# Reshaping an antibody against ribosomal protein uL24

The surface covered by this antibody Fv lay in the C-terminal part of large ribosomal subunit protein uL24 from Thermosipho melanesiensis, where short strands and loops mix charged side chains with hydrophobic ones.

Target sequence: MARKIKKGDTVKVLSGKDKGKTGEVVTVIPKEDKVVVRGVNIVKRHQRPNAQMRQGGIIEKEAPIYVCKVALVCPSCGQATRVGFRFLDDGRKVRYCKKCGEVIDK

Starting Fv: VH: QVQLVQSGAEVKKPGASVKVSCKASGYTFTYQEINWVRQAPGQGLEWMGWIDPYDGDTDYAQKVQGRVTMTADTSTSTAYMDLRSLRSDDTAVYYCARRREIGYHYYLDVWGQGTTVTVSS VL: DIVMTQTPLSLSVTPGQPASISCKSSQSLLNNRGKTALYWYLQKPGQPPQLLIYEASNRLSGVPDRFSGSGSGTDFTLKISRVEAEDVGIYYCMQMRRFPITFGQGTKVEIK

Modelled complex:
Amino acid sequence: MARKIKKGDTVKVLSGKDKGKTGEVVTVIPKEDKVVVRGVNIVKRHQRPNAQMRQGGIIEKEAPIYVCKVALVCPSCGQATRVGFRFLDDGRKVRYCKKCGEVIDK
Amino acid sequence: QVQLVQSGAEVKKPGASVKVSCKASGYTFTYQEINWVRQAPGQGLEWMGWIDPYDGDTDYAQKVQGRVTMTADTSTSTAYMDLRSLRSDDTAVYYCARRREIGYHYYLDVWGQGTTVTVSS
Amino acid sequence: DIVMTQTPLSLSVTPGQPASISCKSSQSLLNNRGKTALYWYLQKPGQPPQLLIYEASNRLSGVPDRFSGSGSGTDFTLKISRVEAEDVGIYYCMQMRRFPITFGQGTKVEIK
Repeated sequence: MARKIKKGDTVKVLSGKDKGKTGEVVTVIPKEDKVVVRGVNIVKRHQRPNAQMRQGGIIEKEAPIYVCKVALVCPSCGQATRVGFRFLDDGRKVRYCKKCGEVIDK
Repeated sequence: QVQLVQSGAEVKKPGASVKVSCKASGYTFTYQEINWVRQAPGQGLEWMGWIDPYDGDTDYAQKVQGRVTMTADTSTSTAYMDLRSLRSDDTAVYYCARRREIGYHYYLDVWGQGTTVTVSS
Repeated sequence: DIVMTQTPLSLSVTPGQPASISCKSSQSLLNNRGKTALYWYLQKPGQPPQLLIYEASNRLSGVPDRFSGSGSGTDFTLKISRVEAEDVGIYYCMQMRRFPITFGQGTKVEIK
């Protein structure tokens, strides 16, 4: 099954504490139906000292969010949209924006 | 050669339903969405909605939302538009049109011949 | 919804003379990738609409070069350099920038 949300997409959060925020998808976790979105679902973690961070402390990091809680922001029309699949004349399967009809993948 | 051939004219009474067919040939039916557009007598064109034959997904114009169902039968390469609870202002010629993409350009390039639906008491 | 407004609604033209049709949209038809989703159609008597111009200014293959489209943003023009008898019918502008797809009211072109 082709994936509707991919790494590098801009998405808008539809619900929850981050509703209305937009950000870039930095990671997709298919087995959990989750994505990690830059600037979204920030959690605080205690970081113990280690070889890469000699001073521990509280850090903030994006935690995964369910893919159903985000919508793709169409690069052509700028709207948060559902995604469909369409074939180009050469047989390639691409995503398209259900609000404006433009192809999302280039 | 790409064609969309529609079913014949229908005369209906208010409250009835009509189902218009649109048979596609000459291209891969699941690759391109079908839009439905109607034209009341002496009036302009009004978009009703579209169906994606690949996954059966649809979007309908608000004016007909709740009364229209668009479907596609991939085994026969035929799209259908079912309009229920007909009113006299549904009298129109109904067109199907495919939305094609070439080189990331989209347009409605091929239209069916039109199906006249008359709703009269 | 994006409202499309055509002027004039009717046009009588002497054969061989130019014709010009204006179409204005209530919102810009330019998308974030630089595409202008404006289309021109001709509906000849008794026929379905046929596409003439896509993306404001591109003639579809097979359309005579006497047809030209221009404009950007919200203001668009279709020109016919020399109107011929086969050009009679109703011209529509259409936008595909956003659903719902919307059309102008139409411009009826007749020969005097």

All structures and outcomes here were computed, and none was checked by experiment. Numbering is sequential along each chain. Antibody residues are labelled heavy or light, and all others belong to the target. Each variant was made from, and compared with, the best design so far.

## Variant 1

Light N32L + light F99Y scored above the start and was carried forward. The starting Fv could not be placed reliably, but now light Leu32 lay against target Ser76 and light Tyr99 against Lys98, Lys99 and Cys100. Their hydrogen bonds, to Ser76 and Lys99 respectively, ran between backbones, so the side chains may have helped through packing or loop shape.

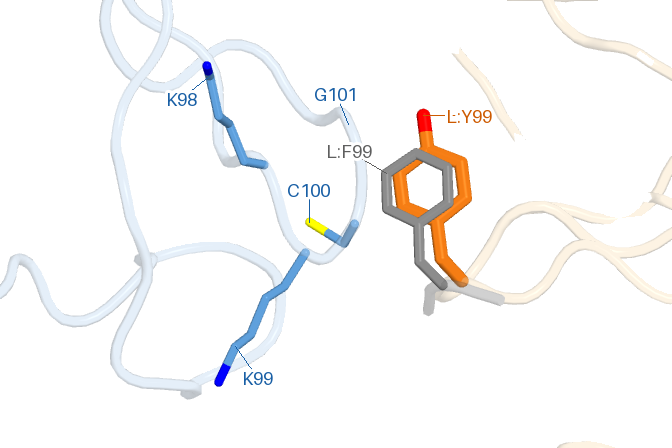
Light F99Y beside target Lys98 to Gly101, with the old side chain gray, the new one orange and target residues blue. In every panel, a dashed line is a polar contact in that particular model; the text goes by what most predictions agree on, which may be fewer bonds.

## Variant 2

Heavy Q32Y + heavy E101D + heavy I102R underperformed in silico and was dropped. Heavy Tyr32 gained a hydrogen bond to target Asp89, and heavy Asp101 kept the Arg86 salt bridge but lost the glutamate's packing. Heavy Arg102 only grazed Asp89, where isoleucine had rested. Heavy Tyr54 also lost contacts with Phe85 and Lys93, which perhaps contributed.

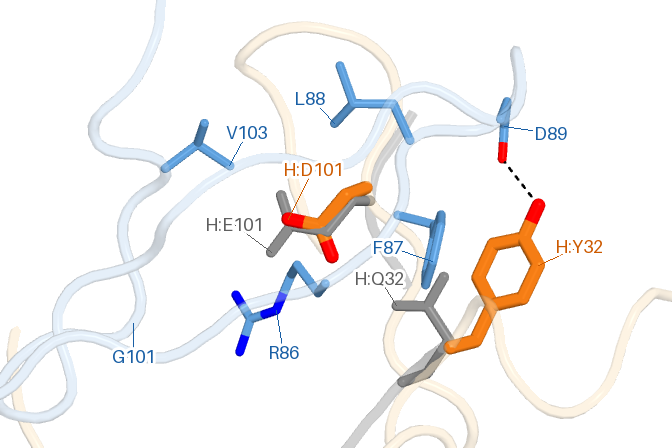
Heavy E101D and Q32Y near target Arg86, Phe87 and Asp89.

## Variant 3

With heavy E101D + light A37R, the design scored about level, and neither swap was kept. Light Arg37 formed a salt bridge to target Glu102, where alanine had made no lasting contact, and heavy Asp101 still paired with Arg86. Losses elsewhere, including heavy Asp55's bridge to Lys98, may have cancelled the gain.

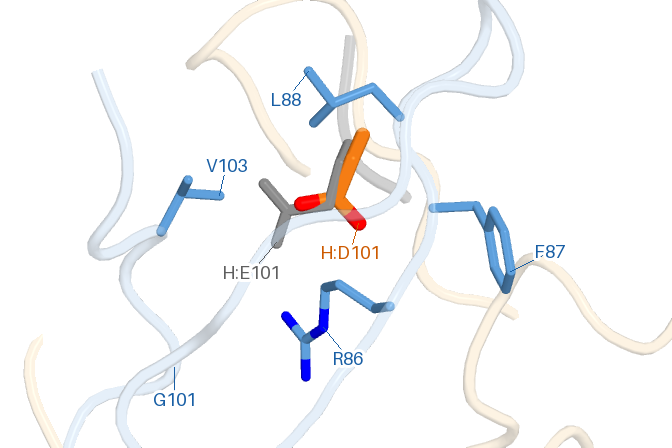
Heavy E101D near target Arg86, Leu88 and Val103.

## Variant 4

Heavy E101D + heavy I102R + light R98I was predicted to be advantageous and became the best design so far. The heavy positions held on to target Arg86 and Asp89, while light Ile98 settled against Cys77, which arginine had only brushed. Both heavy swaps had appeared in the unsuccessful variant 2, hinting at a role for the hydrophobic isoleucine, though it was not tested alone.

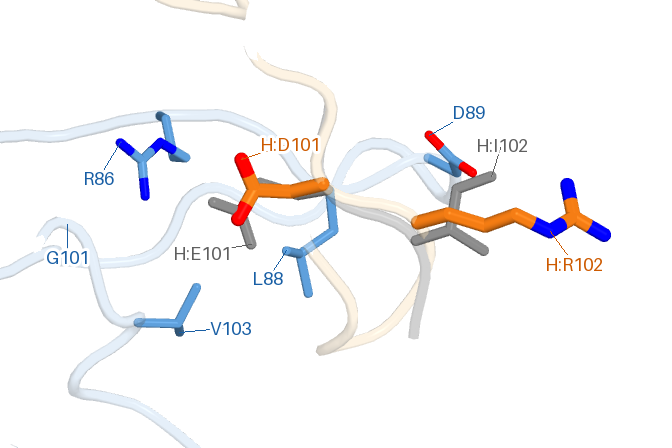
Heavy E101D and I102R beside target Arg86, Leu88 and Asp89.

## Variant 5

Heavy R102E + light L32N + light R97L scored far below variant 4. Heavy Glu102 put a negative charge beside target Asp89, a likely repulsion. Light Asn32 kept the backbone bond to Ser76 but lacked leucine's contact with Pro75. Light position 97 was peripheral with either residue.

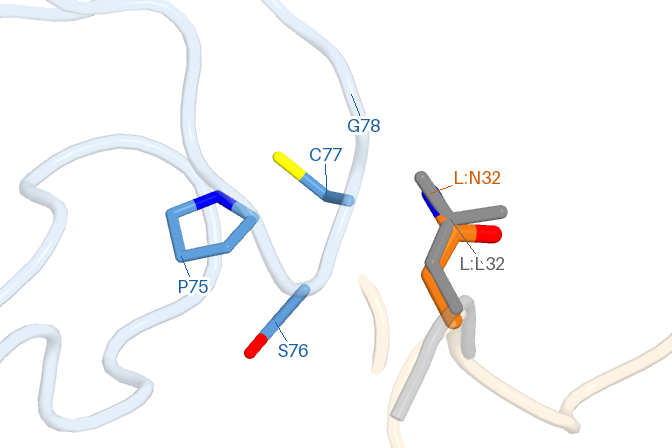
Light L32N beside target Pro75 and Ser76.

## Variant 6

The variant carrying heavy T58D + light N31S + light R33W was expected to be a weaker binder. Light Ser31 lost asparagine's hydrogen bond to target Glu102. Light Trp33 packed broadly and bonded to the Pro75 backbone, but gave up arginine's bonds to the Val103 and Ile104 backbones, so bulk may have been a poor substitute. Heavy position 58 lost only a glancing contact with Arg82.

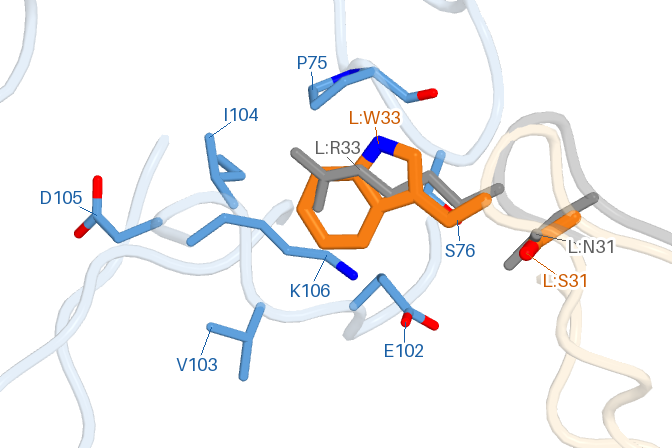
Light R33W and N31S near target Pro75, Glu102 and Ile104.

## Variant 7

Heavy R100E + heavy D101E was predicted to be tolerated, scoring about the same, and was not adopted. Salt bridges to target Asp89 and Arg86 disappeared, and heavy Glu101 sat near the similarly charged Asp89. Either those bridges mattered little or new contacts, such as heavy Tyr106 on Val103, compensated.

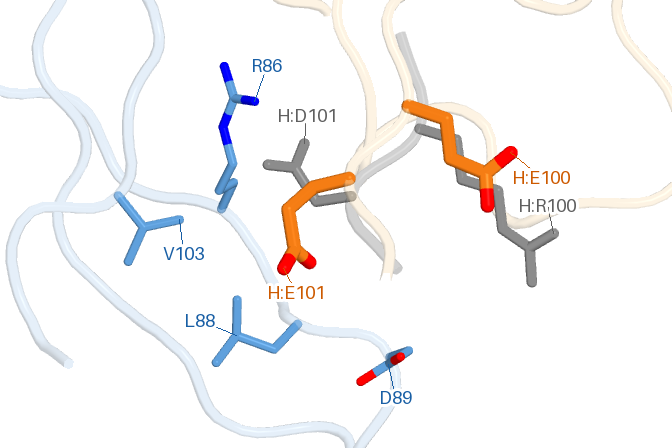
Heavy R100E and D101E near target Arg86 and Asp89.

## Variant 8

Heavy Y31W + heavy R99S + light R33Q was predicted to be severely damaging. Previously, heavy Tyr31 had rested on target Phe87, heavy Arg99 had bonded to the Gly101 backbone, and light Arg33 to the Val103 and Ile104 backbones. Removing two long hydrogen-bond donors was plausibly costly, but no reliable complex remained to inspect.

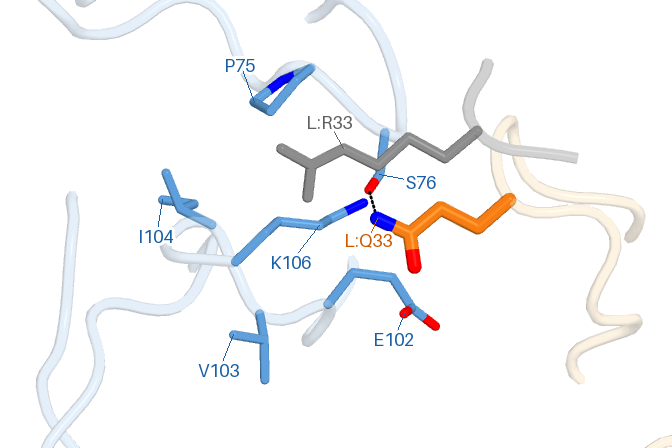
Light R33Q with target Pro75, Val103, Ile104 and Lys106.

## Variant 9

Combining heavy Y31D + heavy Y54H + light Y99F gave a design that scored below variant 4. Heavy Tyr54 had lain against target Phe85, Phe87 and Lys93, hydrogen bonding to the lysine, whereas the smaller histidine merely skimmed Phe85. That was the clearest local loss, since heavy Asp31 and light Phe99 kept their predecessors' contacts.

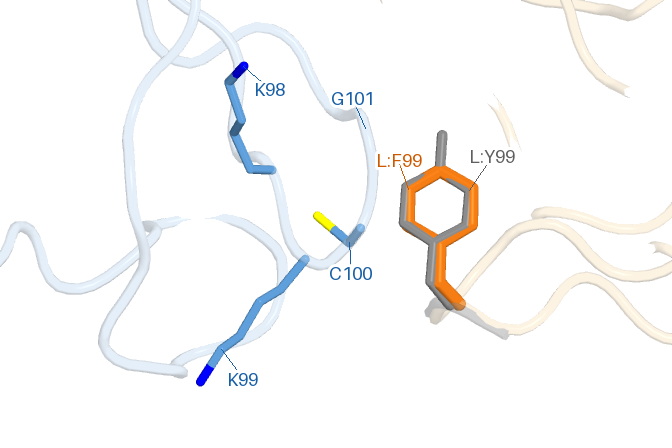
Light Y99F beside target Lys98, Lys99 and Cys100.

## Variant 10

Heavy W50I + heavy D101W underperformed in silico. Heavy Ile50 no longer reached target Lys98, whose long side chain suits an aromatic face. Heavy Trp101 traded the Arg86 salt bridge for wide packing that included Leu88 and Val103. The added surface apparently did not make up for the losses, among them heavy Tyr104's contact with Leu88.

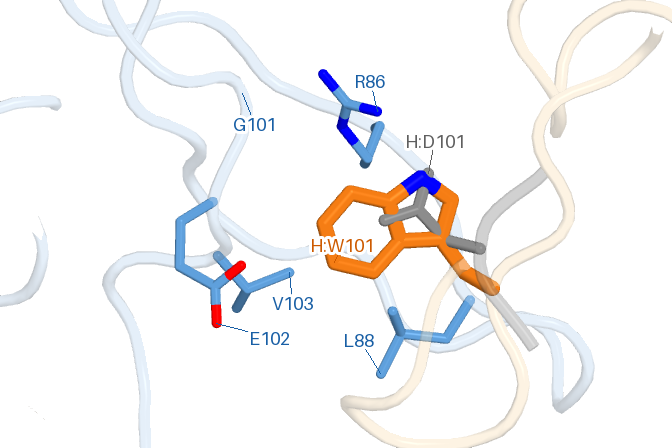
Heavy D101W among target Arg86, Leu88 and Val103.

## Variant 11

Heavy Y54N + heavy R102S + light R33N was expected to give a weaker binder. All three side chains became shorter, and reach seemed to suffer. Heavy Asn54 largely left the target's Phe85 and Phe87 patch, heavy Ser102 scarcely met Asp89, and light Asn33 bonded to Ser76 instead of the Val103 and Ile104 backbones.

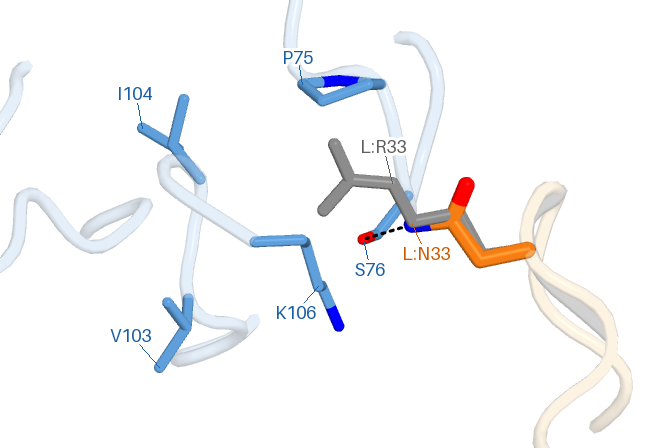
Light R33N near target Ser76, Val103 and Ile104.

## Variant 12

The swaps heavy Q32N + heavy W50E + light Y99S were predicted to be damaging. Heavy Glu50 lost tryptophan's contact with target Lys98 despite its complementary charge. Light Ser99 retained the Lys99 backbone bond without the ring's packing, and heavy position 32 stayed marginal. The two missing aromatics were a plausible cause.

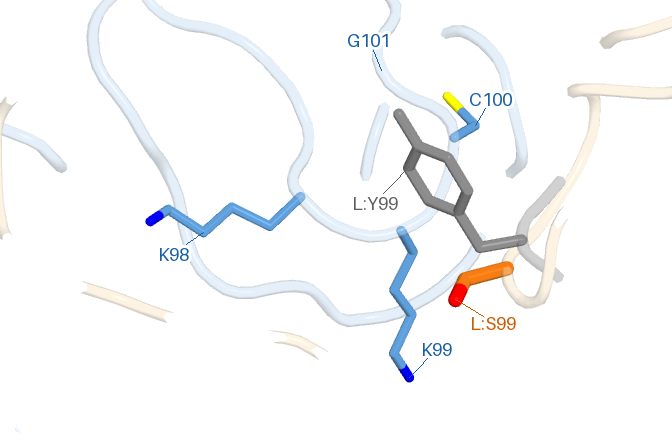
Light Y99S beside target Lys98, Lys99 and Cys100.

## Variant 13

Heavy Y31F + heavy R99S + light L32Y scored far below variant 4, which remained the best design so far. As in variant 8, the Fv could not be placed with confidence. The shared loss of heavy Arg99, which had engaged target Arg86 and Gly101, was suggestive. However, both variants also changed heavy Tyr31, and this one replaced light Leu32 beside Pro75 and Ser76.

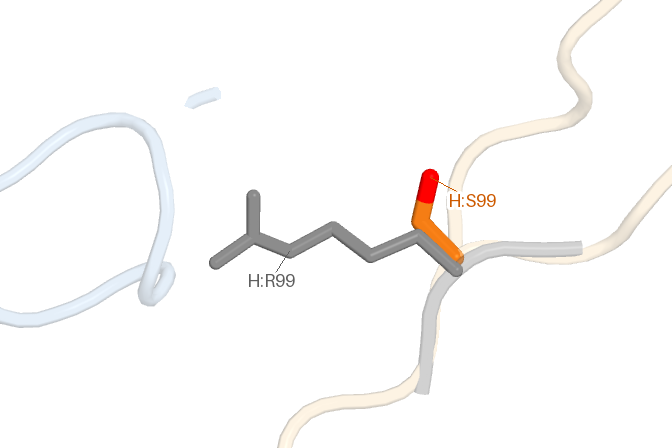
Heavy R99S, with the old binder laid onto the new pose and no target residue close enough to draw.

## Variant 14

Heavy Q32Y + heavy R100S + light A37R outperformed variant 4 in silico by a wide margin, and all three swaps were kept. Heavy Tyr32 hydrogen bonded to target Asp89, which glutamine had hardly reached, while heavy Ser100 gave up arginine's bridge to it. Light Arg37 added a salt bridge to Glu102.

Heavy Q32Y and light A37R had each appeared before in variants that brought no gain, so context evidently mattered. Removing heavy Arg100 may have left Asp89 more accessible to the tyrosine.

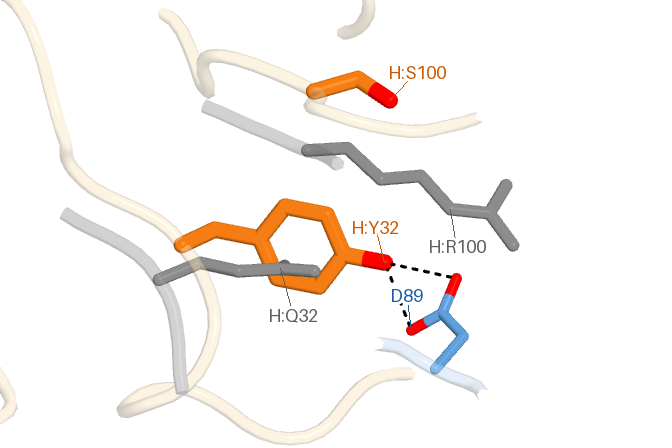
Heavy Q32Y and R100S with target Asp89.

## Variant 15

Light L32N + light Y99F, reversing the first swaps, was expected to make a much weaker binder than variant 14. Both positions kept their backbone bonds and packing around target Ser76 and Lys99, so local contacts did not explain the drop. Farther away, heavy Tyr32 lost its bond to Asp89 and heavy Glu33 its bridge to Arg86, perhaps reflecting a shifted Fv.

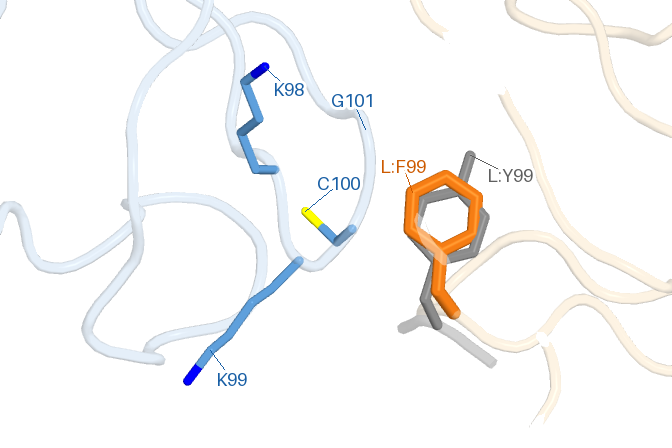
Light Y99F near target Lys99, Cys100 and Gly101.

## Variant 16

With heavy Y31V + heavy E33Q + heavy Y106S, the design underperformed badly in silico. Heavy Val31 lacked tyrosine's packing on target Phe87 and Leu88, neutral heavy Gln33 lost the Arg86 salt bridge, and heavy Ser106 let go of Glu102 and Val103. Any of these could have contributed.

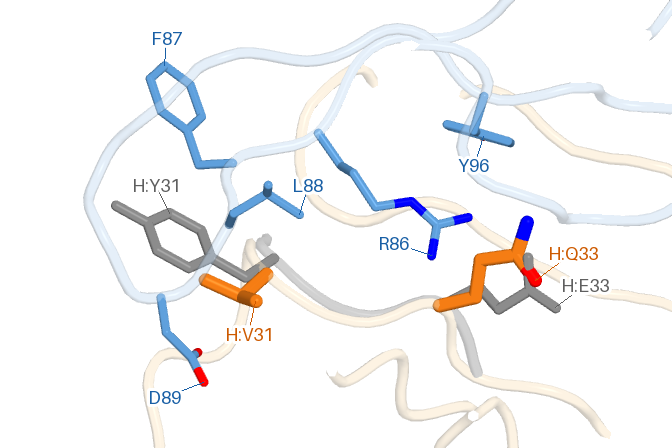
Heavy Y31V and E33Q near target Arg86, Phe87 and Leu88.

## Variant 17

Heavy Y31E + heavy Y104E + light R33N was predicted to be strongly damaging. Heavy Glu31 still touched target Phe87 but brought a probably repulsive charge near Asp89. Heavy Glu104 lost tyrosine's hydrogen bond to Arg92 and its contact with Val103. Light Asn33 kept only a bond to Ser76, no longer spanning across to Ile104.

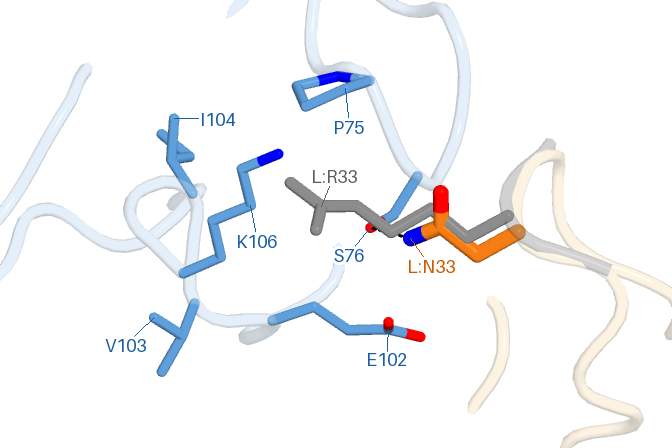
Light R33N with target Pro75, Ser76 and Ile104.

## Variant 18

Heavy D52L + light R33L scored below variant 14. Heavy Leu52 rested on target Tyr96, and light Leu33 on Pro75, Ser76 and Lys106. Neither nonpolar side chain could supply the former hydrogen bonds to Tyr96, Ser76 and the Ile104 backbone, which suggested that packing alone was not enough.

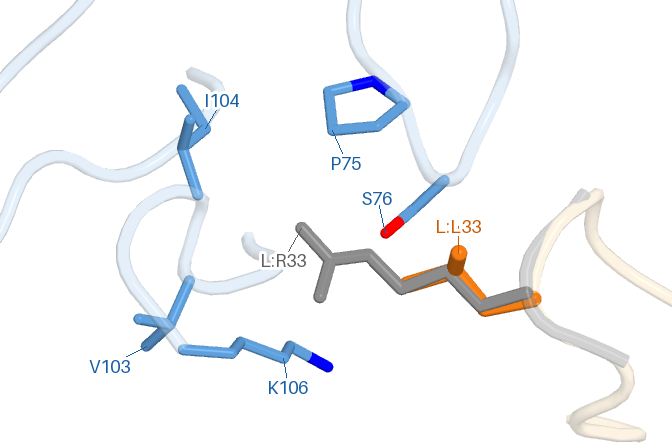
Light R33L beside target Pro75, Ser76 and Lys106.

## The final design

Variant 14 was the best overall, scoring far above the start with a confidently predicted interface. It carried heavy Q32Y + R100S + E101D + I102R and light N32L + A37R + R98I + F99Y.

Final Fv: VH: QVQLVQSGAEVKKPGASVKVSCKASGYTFTYYEINWVRQAPGQGLEWMGWIDPYDGDTDYAQKVQGRVTMTADTSTSTAYMDLRSLRSDDTAVYYCARRSDRGYHYYLDVWGQGTTVTVSS VL: DIVMTQTPLSLSVTPGQPASISCKSSQSLLNLRGKTRLYWYLQKPGQPPQLLIYEASNRLSGVPDRFSGSGSGTDFTLKISRVEAEDVGIYYCMQMRIYPITFGQGTKVEIK

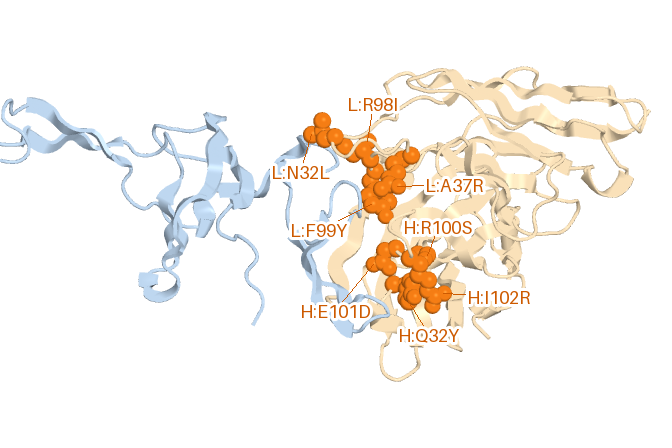
The final complex, with the target pale blue, the binder pale orange and side chains that differ from the start as orange spheres.

## What this target wants from a binder

Swaps always came in groups, so preferences at single positions remain inferences. The predictions favored aromatics on the target's exposed hydrophobic residues: heavy Tyr31 and Tyr54 over Phe85, Phe87 and Leu88, and heavy Tyr104 and Tyr106 around Val103. Light Leu32 and Tyr99, beside Ser76 and Lys99, were favored as a pair both when introduced and when reversed.

Among polar groups, the predictions favored arginines at heavy 99 and light 33 that reached the target backbone. They also favored complementary partners for its charges: heavy Glu33 for Arg86, heavy Tyr32 and Arg102 for Asp89, and light Arg37 for Glu102.

They generally disfavored shrinking the aromatics, including heavy Trp50, replacing those two backbone-binding arginines, placing acids at heavy 31 or 102, and trading hydrogen bonds for hydrophobic bulk.